# Mutating a minibinder against AF_0758

The target was the uncharacterized protein AF_0758 from Archaeoglobus fulgidus.

Target sequence: NTMTEDMKRSVMSQSLEQSFKKIQYIIHSVSFGEVPSQAVEIELQGGTLTLDKSDPEFIVAFVNYTETNPSNLPCGRVPNSVPLCINLSTGRLYTACTHTGYNFSACTLNHTIGKIVYRYKDWFLTLEAGSVFSKYSNQDYSKLLYEPRILYNATLSTPGKRFLVMTIPLLDGELSIGGSGRFRFVLNEGNSNVSLISVSNLGQDFNDAYVILRGTENKDAWCRFFERSGDVFNTTLDDTKTSYRRCSNSENAMASIKLSNVHEIIVIFRQVLFST

Starting binder: SDRYEIRVRTNDPWEARYIALEIQYLAREMGYEVTIVIEGDEVRIRFRGDPDELEEFLDAIRYIAQRFAKRLAWRLGKPVPEITVTVHTEDS

Folding the sequences together gives this model.
Amino acid sequence: NTMTEDMKRSVMSQSLEQSFKKIQYIIHSVSFGEVPSQAVEIELQGGTLTLDKSDPEFIVAFVNYTETNPSNLPCGRVPNSVPLCINLSTGRLYTACTHTGYNFSACTLNHTIGKIVYRYKDWFLTLEAGSVFSKYSNQDYSKLLYEPRILYNATLSTPGKRFLVMTIPLLDGELSIGGSGRFRFVLNEGNSNVSLISVSNLGQDFNDAYVILRGTENKDAWCRFFERSGDVFNTTLDDTKTSYRRCSNSENAMASIKLSNVHEIIVIFRQVLFST
Amino acid sequence: SDRYEIRVRTNDPWEARYIALEIQYLAREMGYEVTIVIEGDEVRIRFRGDPDELEEFLDAIRYIAQRFAKRLAWRLGKPVPEITVTVHTEDS
Repeated sequence: NTMTEDMKRSVMSQSLEQSFKKIQYIIHSVSFGEVPSQAVEIELQGGTLTLDKSDPEFIVAFVNYTETNPSNLPCGRVPNSVPLCINLSTGRLYTACTHTGYNFSACTLNHTIGKIVYRYKDWFLTLEAGSVFSKYSNQDYSKLLYEPRILYNATLSTPGKRFLVMTIPLLDGELSIGGSGRFRFVLNEGNSNVSLISVSNLGQDFNDAYVILRGTENKDAWCRFFERSGDVFNTTLDDTKTSYRRCSNSENAMASIKLSNVHEIIVIFRQVLFST
Repeated sequence: SDRYEIRVRTNDPWEARYIALEIQYLAREMGYEVTIVIEGDEVRIRFRGDPDELEEFLDAIRYIAQRFAKRLAWRLGKPVPEITVTVHTEDS
């Protein structure tokens, strides 16, 4: 009975989505020190849940459009950054700006942040960068279910300028479970290797800052989130600088935002370890 | 409904930014629109609602502030900071 099976799938998807909301909360609690460790129990209902440590990559780049040699940039102002050339249409990093077009000198920081993926037949739930997405394999788009922890639409009273704060969990460890019934895994706080980027008064040494998520299956949903998050995220729809329009190329499976009207940027990376 | 300004005093500007992040996330989860301004170590949150909504929001903010102070100080090896929350009603 097709109608009865549709109702069962709807109940299943709601249950799994609620489980992912709980996982999102626990990842935040563990990664930022609210608890050192927490177990999670989940009913997989015939699907699989895996940790993929190879994708996506999270990149923060402070770009100078006119400097042709990245080593001339004052990357000391951008803690933990490296002077590199970035291609703003692909998100790829190079040691030198030897290509024309969208290649620019930047002070960059990048991390492979990982994701967890639940799969049941053609349906996927993904948690990456603290956000949860739903996608069917026959679709080119995904739906953002639970937003990331990003402070936007806020200002510093002095000097009356906007700022951005983001917290990004780095997912590591081991997770590969599947089948029917209840399964248990544990989330543990990671080691003390935490990257913190804090940059203020952006416009003195850099033209723009960019936040790029590369290697995501959810680029269109990320782009839509950035577009509706206000003027801090000066996203464009053209295919050269940002966004979901570039999502048609699998090698350029990325979402990017240009940060304008932002005086200060703080990005916090905290590791969380999965174990079974 | 009235306009309120909630002030959360932290121990330094970094703590203020992190606490502001948690408060904005909380506001979105509760369905509230807020405006956040940070001055030094103080987070100012402008909120429009009725008194019951304000009390619910304040209880949640106090909980975040208390957990943040204990956990962050411990992880950074610093003394536990004193974080206080006060409310000012704005007539407009």

Every structure and every effect on binding here was predicted by a computer model, not measured.

## The polar side of helix 1

The first variant, E22T, ranked far worse than the starting design. In the binder's first helix, E22 had hydrogen-bonded to target H28 and formed a salt bridge with target R149, though it also sat near the like charge of target E34. With threonine, the binder could not be placed reliably. This short, β-branched residue probably could not reach either partner, and it is also a poorer helix former.

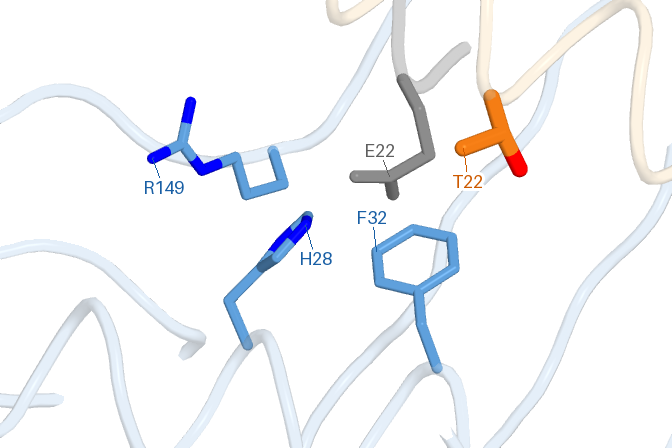
E22T is shown with target H28, F32 and R149, with the old side chain in gray, the new one in orange and target residues in blue. In every panel, a dashed line is a polar contact in that particular model; the description keeps to bonds found in a majority of the models.

E22Q also ranked lower than the starting design, by a smaller margin. Glutamine has the reach of glutamate and hydrogen-bonded to both target H28 and R149, but being neutral, it could not form the salt bridge. Binder R67 lost its salt bridge to target E34 as well. Together, the two variants suggested that both length and charge mattered, and E22 stayed.

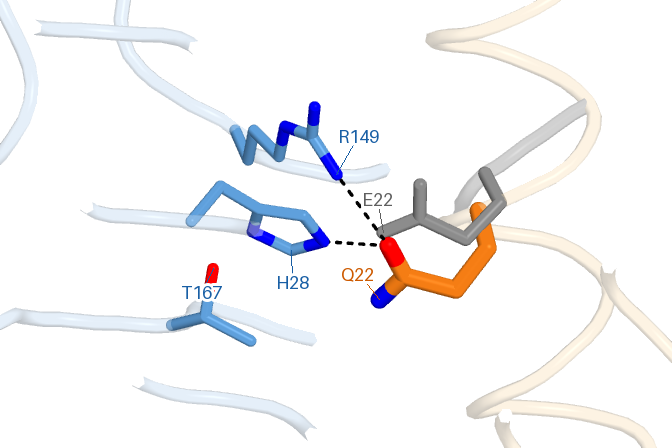
E22Q is shown with target H28, R149 and T167.

R28Y, farther along helix 1, was predicted to be beneficial and became the parent, the design on which further mutations were made. Arginine had formed a salt bridge with target E147 and had hydrogen-bonded to and rested against target Y152. Tyrosine instead lay against E147 and hydrogen-bonded to its backbone. Binder Y25 gained a bond to that backbone too, while binder Q24 came into contact with target Y152. A snug fit against this target loop may have been worth more than the salt bridge.

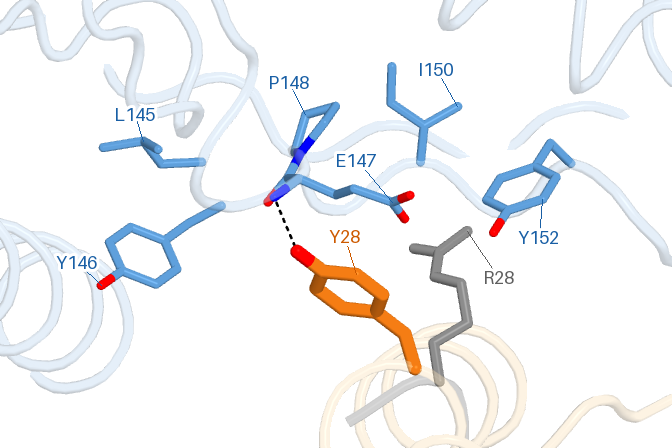
R28Y is shown with target residues including E147, P148 and Y152.

## The packing face of helix 1 and the loop beyond it

W14L/Y18L/Y25F ranked worse than the new parent and was dropped. Binder L14 still touched target I266, as tryptophan had, and L18 kept the contact with target I268 while adding target F32. The clearest loss was at binder position 25. Tyrosine had hydrogen-bonded to target Q24 and the E147 backbone and had lain along target E147, P148 and R149, whereas phenylalanine retained only the R149 contact. Binder Y28 also lost its backbone bond. The missing hydroxyl was a plausible cause, although three simultaneous mutations could not establish that.

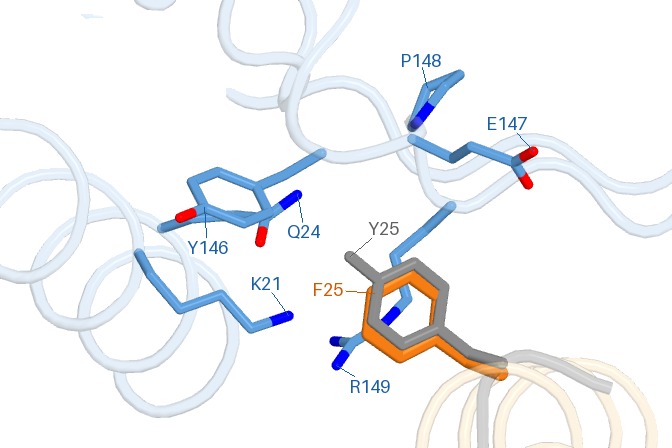
Y25F is shown with target residues including Q24, E147, P148 and R149.

V34Y, in the loop leading into the binder's second strand, was predicted to be strongly deleterious. Valine had made a backbone hydrogen bond with target N153, and the variant gave no trustworthy arrangement of the complex. A backbone bond does not call for a particular side chain, so the contact alone did not explain the result. Perhaps the large ring did not fit the loop.

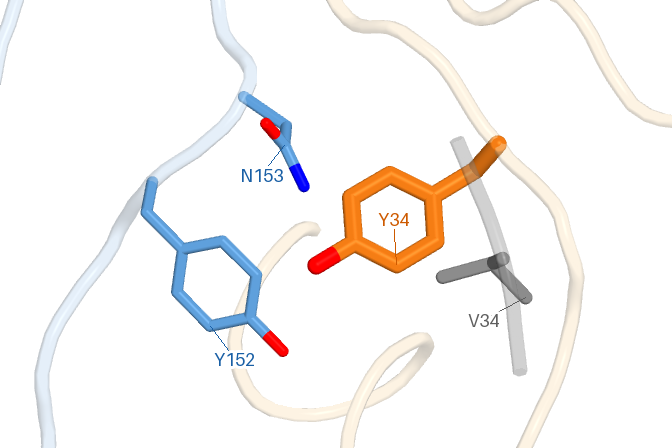
V34Y is shown with target Y152 and N153.

Back on helix 1, Y25K ranked far below the parent. The binder's position became uncertain, leaving no lysine contacts to interpret. Lysine lacks both the ring that had lain along target E147 to R149 and the hydroxyl available for hydrogen bonding. It would also bring a positive charge near target R149, which may have added to the penalty.

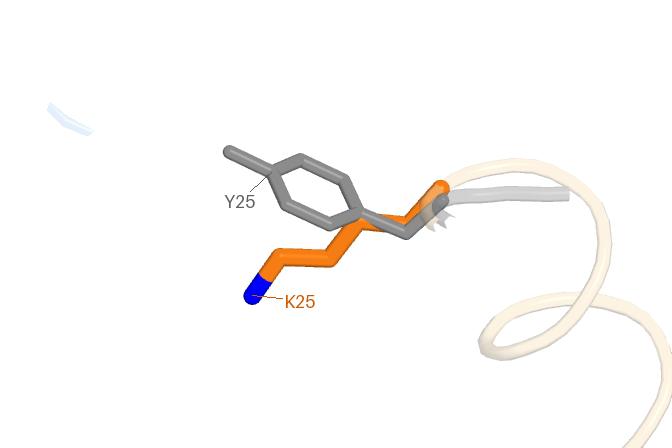
Y25K is shown with the old binder laid onto the new pose and no target residue close enough to draw.

Y18L on its own ranked higher and joined R28Y in the parent. Leucine touched target I268 just as tyrosine had, and the gains appeared elsewhere: binder R17 met target F163, binder L21 met target V165, and binder R75 met target R270. A smaller aliphatic side chain may have let the helix settle more closely onto the target's hydrophobic strands. Since the earlier triple variant had been built on the same parent, its drop probably came from W14L, Y25F or the way the mutations combined.

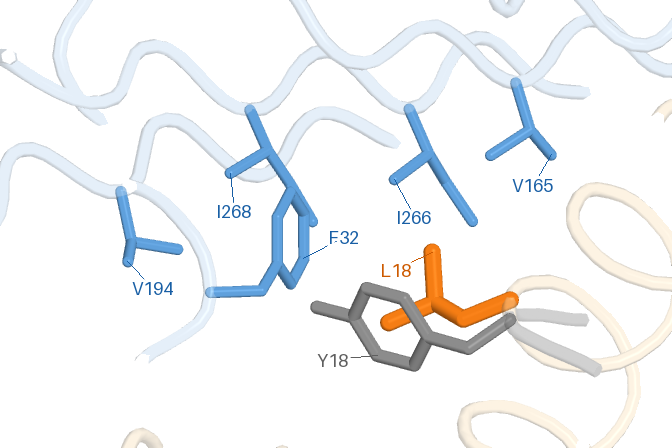
Y18L is shown with target F32, V165, V194, I266 and I268.

L18V/L21Q/Y25K ranked far worse than this parent, with no dependable binding geometry. Binder L21 had been nestled among target R149, I150, L151, V165, M166 and T167, a largely nonpolar site that would be expected to suit glutamine poorly. Valine at binder position 18 offered less reach toward target I268. However, Y25K had already been strongly deleterious alone, so the variant said little about the other two mutations.

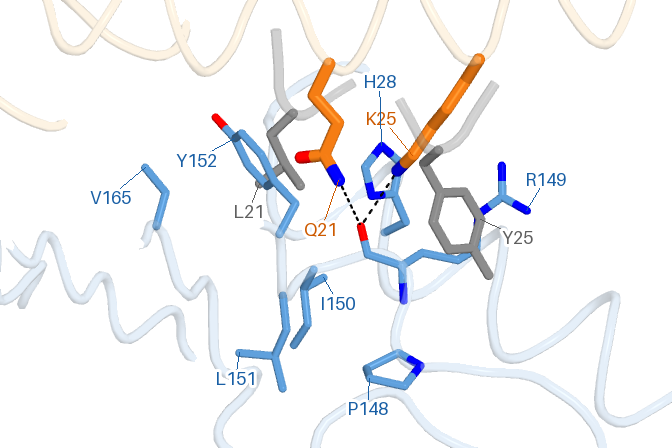
L21Q and Y25K are shown with target residues including P148, R149, L151 and V165.

A large drop in rank also followed W14L/L21F/T35E, and again the complex could not be modelled with confidence. In the parent, binder W14 had spread across target L196, I266 and I268, while T35 on strand 2 only grazed target N153. Leucine may have covered less of the tryptophan's patch, and phenylalanine may have overfilled the site that held L21. None of these mutations was tested alone, so the cause remained open.

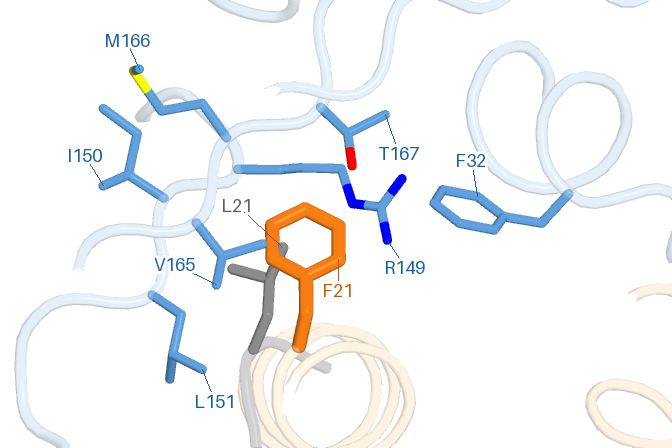
L21F is shown with target residues including I150, L151, V165 and T167.

## Strand 2, helix 2 and the periphery

V34L/I36Y/R75L was predicted to be neutral, and the parent was retained. Binder L34 kept the backbone bond with target N153, so leucine was tolerated here, at least in this combination. On strand 2, Y36 paired with the backbone of target N153 and T155 and touched target A154, just as isoleucine had, consistent with main-chain pairing that accepts different side chains. On helix 2, R75 had formed a salt bridge with target E189 and bonded to the backbone of target S31 and F32, but it lay close to the positive target R270. Leucine gave up those polar bonds, kept contact with F32 and R270, and added target I268. Less repulsion and more packing may have offset the losses.

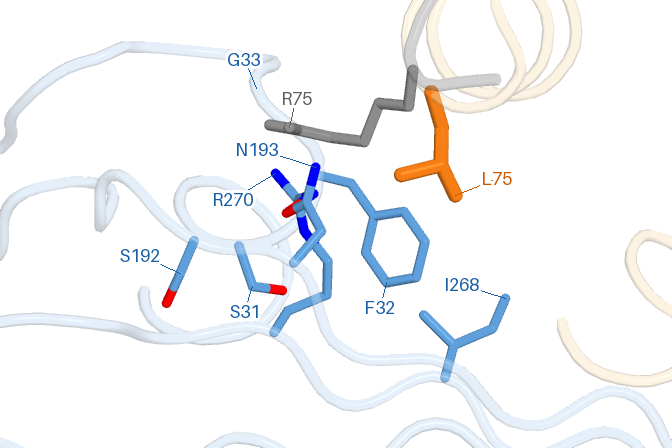
R75L is shown with target residues including S31, F32, I268 and R270.

E15M/K70R/V80T ranked slightly better, and all three mutations were carried forward. They lay in helix 1, helix 2 and a loop, respectively, and none made a persistent target contact before or after. Binder L76 gained contact with target V194, while binder R75 no longer rested against target R270. These shifts did not clearly explain the small gain, which could not be assigned to any one mutation.

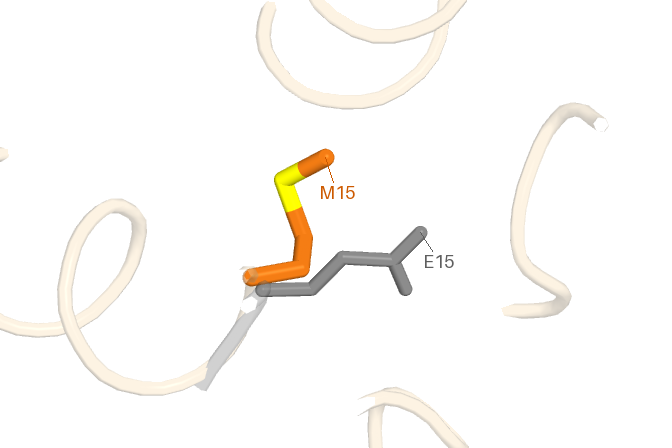
E15M is shown with no target residue near enough to draw.

M15L/W74R/R75Y ranked about level with the updated parent and was not kept. Binder positions 15 and 74 had no lasting contact with the target in either form. Y75 replaced arginine's salt bridge and nearby like charge with hydrogen bonds to target E189 and R270, and it leaned against the latter. That looked favorable locally, but binder E22 lost its salt bridge to target R149, one of several shifts that may have cancelled any benefit.

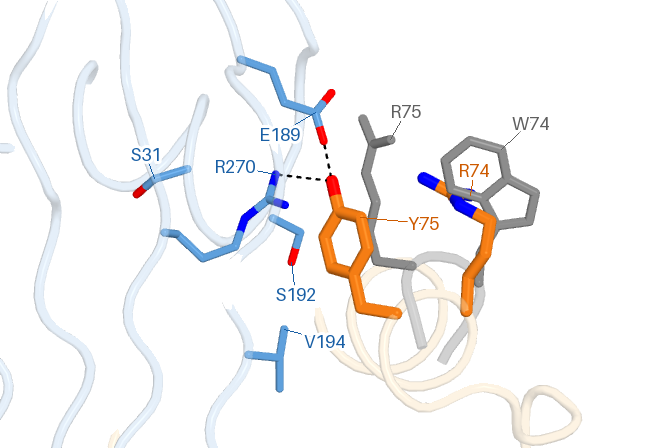
R75Y and W74R are shown with target S31, E189, S192, V194 and R270.

M15A/R70K/R75Y likewise left the ranking essentially unchanged, so the parent stayed. Neither A15 nor K70 engaged the target steadily. This time binder Y75 lay against target V194 and R270 without the hydrogen bonds, which cast doubt on their reliability in the previous variant. The salt bridge from binder E22 was again absent, and binder L21 lost touch with target M166 and T167.

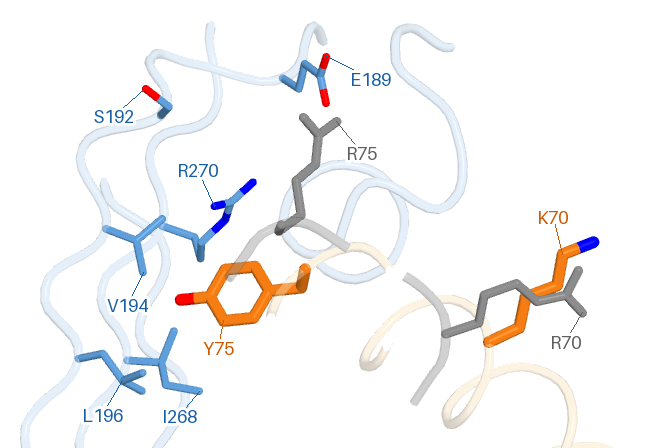
R75Y and R70K are shown with target residues including E189, V194 and R270.

R75W alone was also predicted to be neutral and was not adopted. The large ring covered target V194, I268 and R270, removing both the attraction to target E189 and the like charge beside R270. Elsewhere, binder E22 and R67 lost their salt bridges to target R149 and E34. Added packing appeared to trade roughly evenly against lost charge pairing.

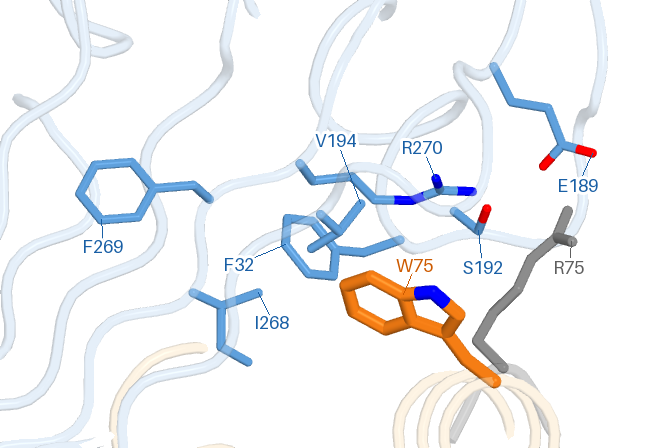
R75W is shown with target residues including E189, V194, I268 and R270.

## The whole interface

The best design carried E15M/Y18L/R28Y/K70R/V80T. It ranked far higher than the starting binder, although its interface was predicted with only moderate confidence.

Final binder: SDRYEIRVRTNDPWMARLIALEIQYLAYEMGYEVTIVIEGDEVRIRFRGDPDELEEFLDAIRYIAQRFARRLAWRLGKPTPEITVTVHTEDS

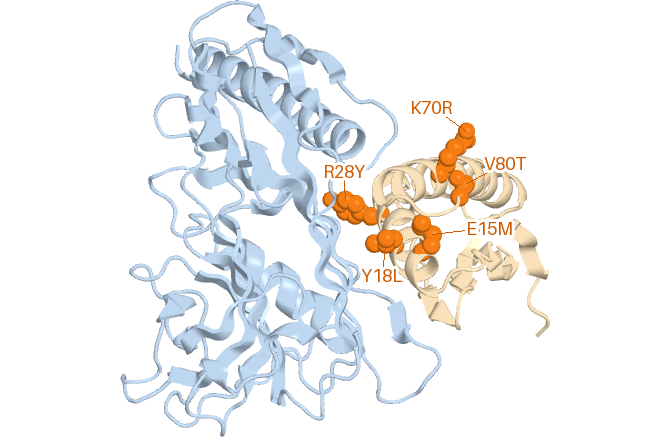
The final complex is shown with the target in pale blue, the binder in pale orange and the side chains that differ from the start as orange spheres.

The predictions favored a binder whose first helix laid nonpolar side chains on the target's strands: W14 over target L196, I266 and I268, leucine rather than tyrosine at 18, and L21 between target R149 to L151 and V165 to T167. The case for W14 and L21 rested on contacts and combined mutations only. Along the same helix, they favored glutamate at 22 for target H28 and R149, and tyrosines at 25 and 28 to pack against target E147 and bond to its backbone.

Binder residues 34, 36 and 38 added backbone hydrogen bonds along target N153 to S157, and R17, E29 and R67, which were never mutated, paired with target E264, K21 and E34. Binder position 75 accepted arginine, leucine or an aromatic residue with little predicted difference. The changes to avoid were shortening or neutralizing E22, putting lysine at 25 or tyrosine at 34 and, less certainly, removing the Y25 hydroxyl, shrinking W14, or making position 21 polar or bulkier.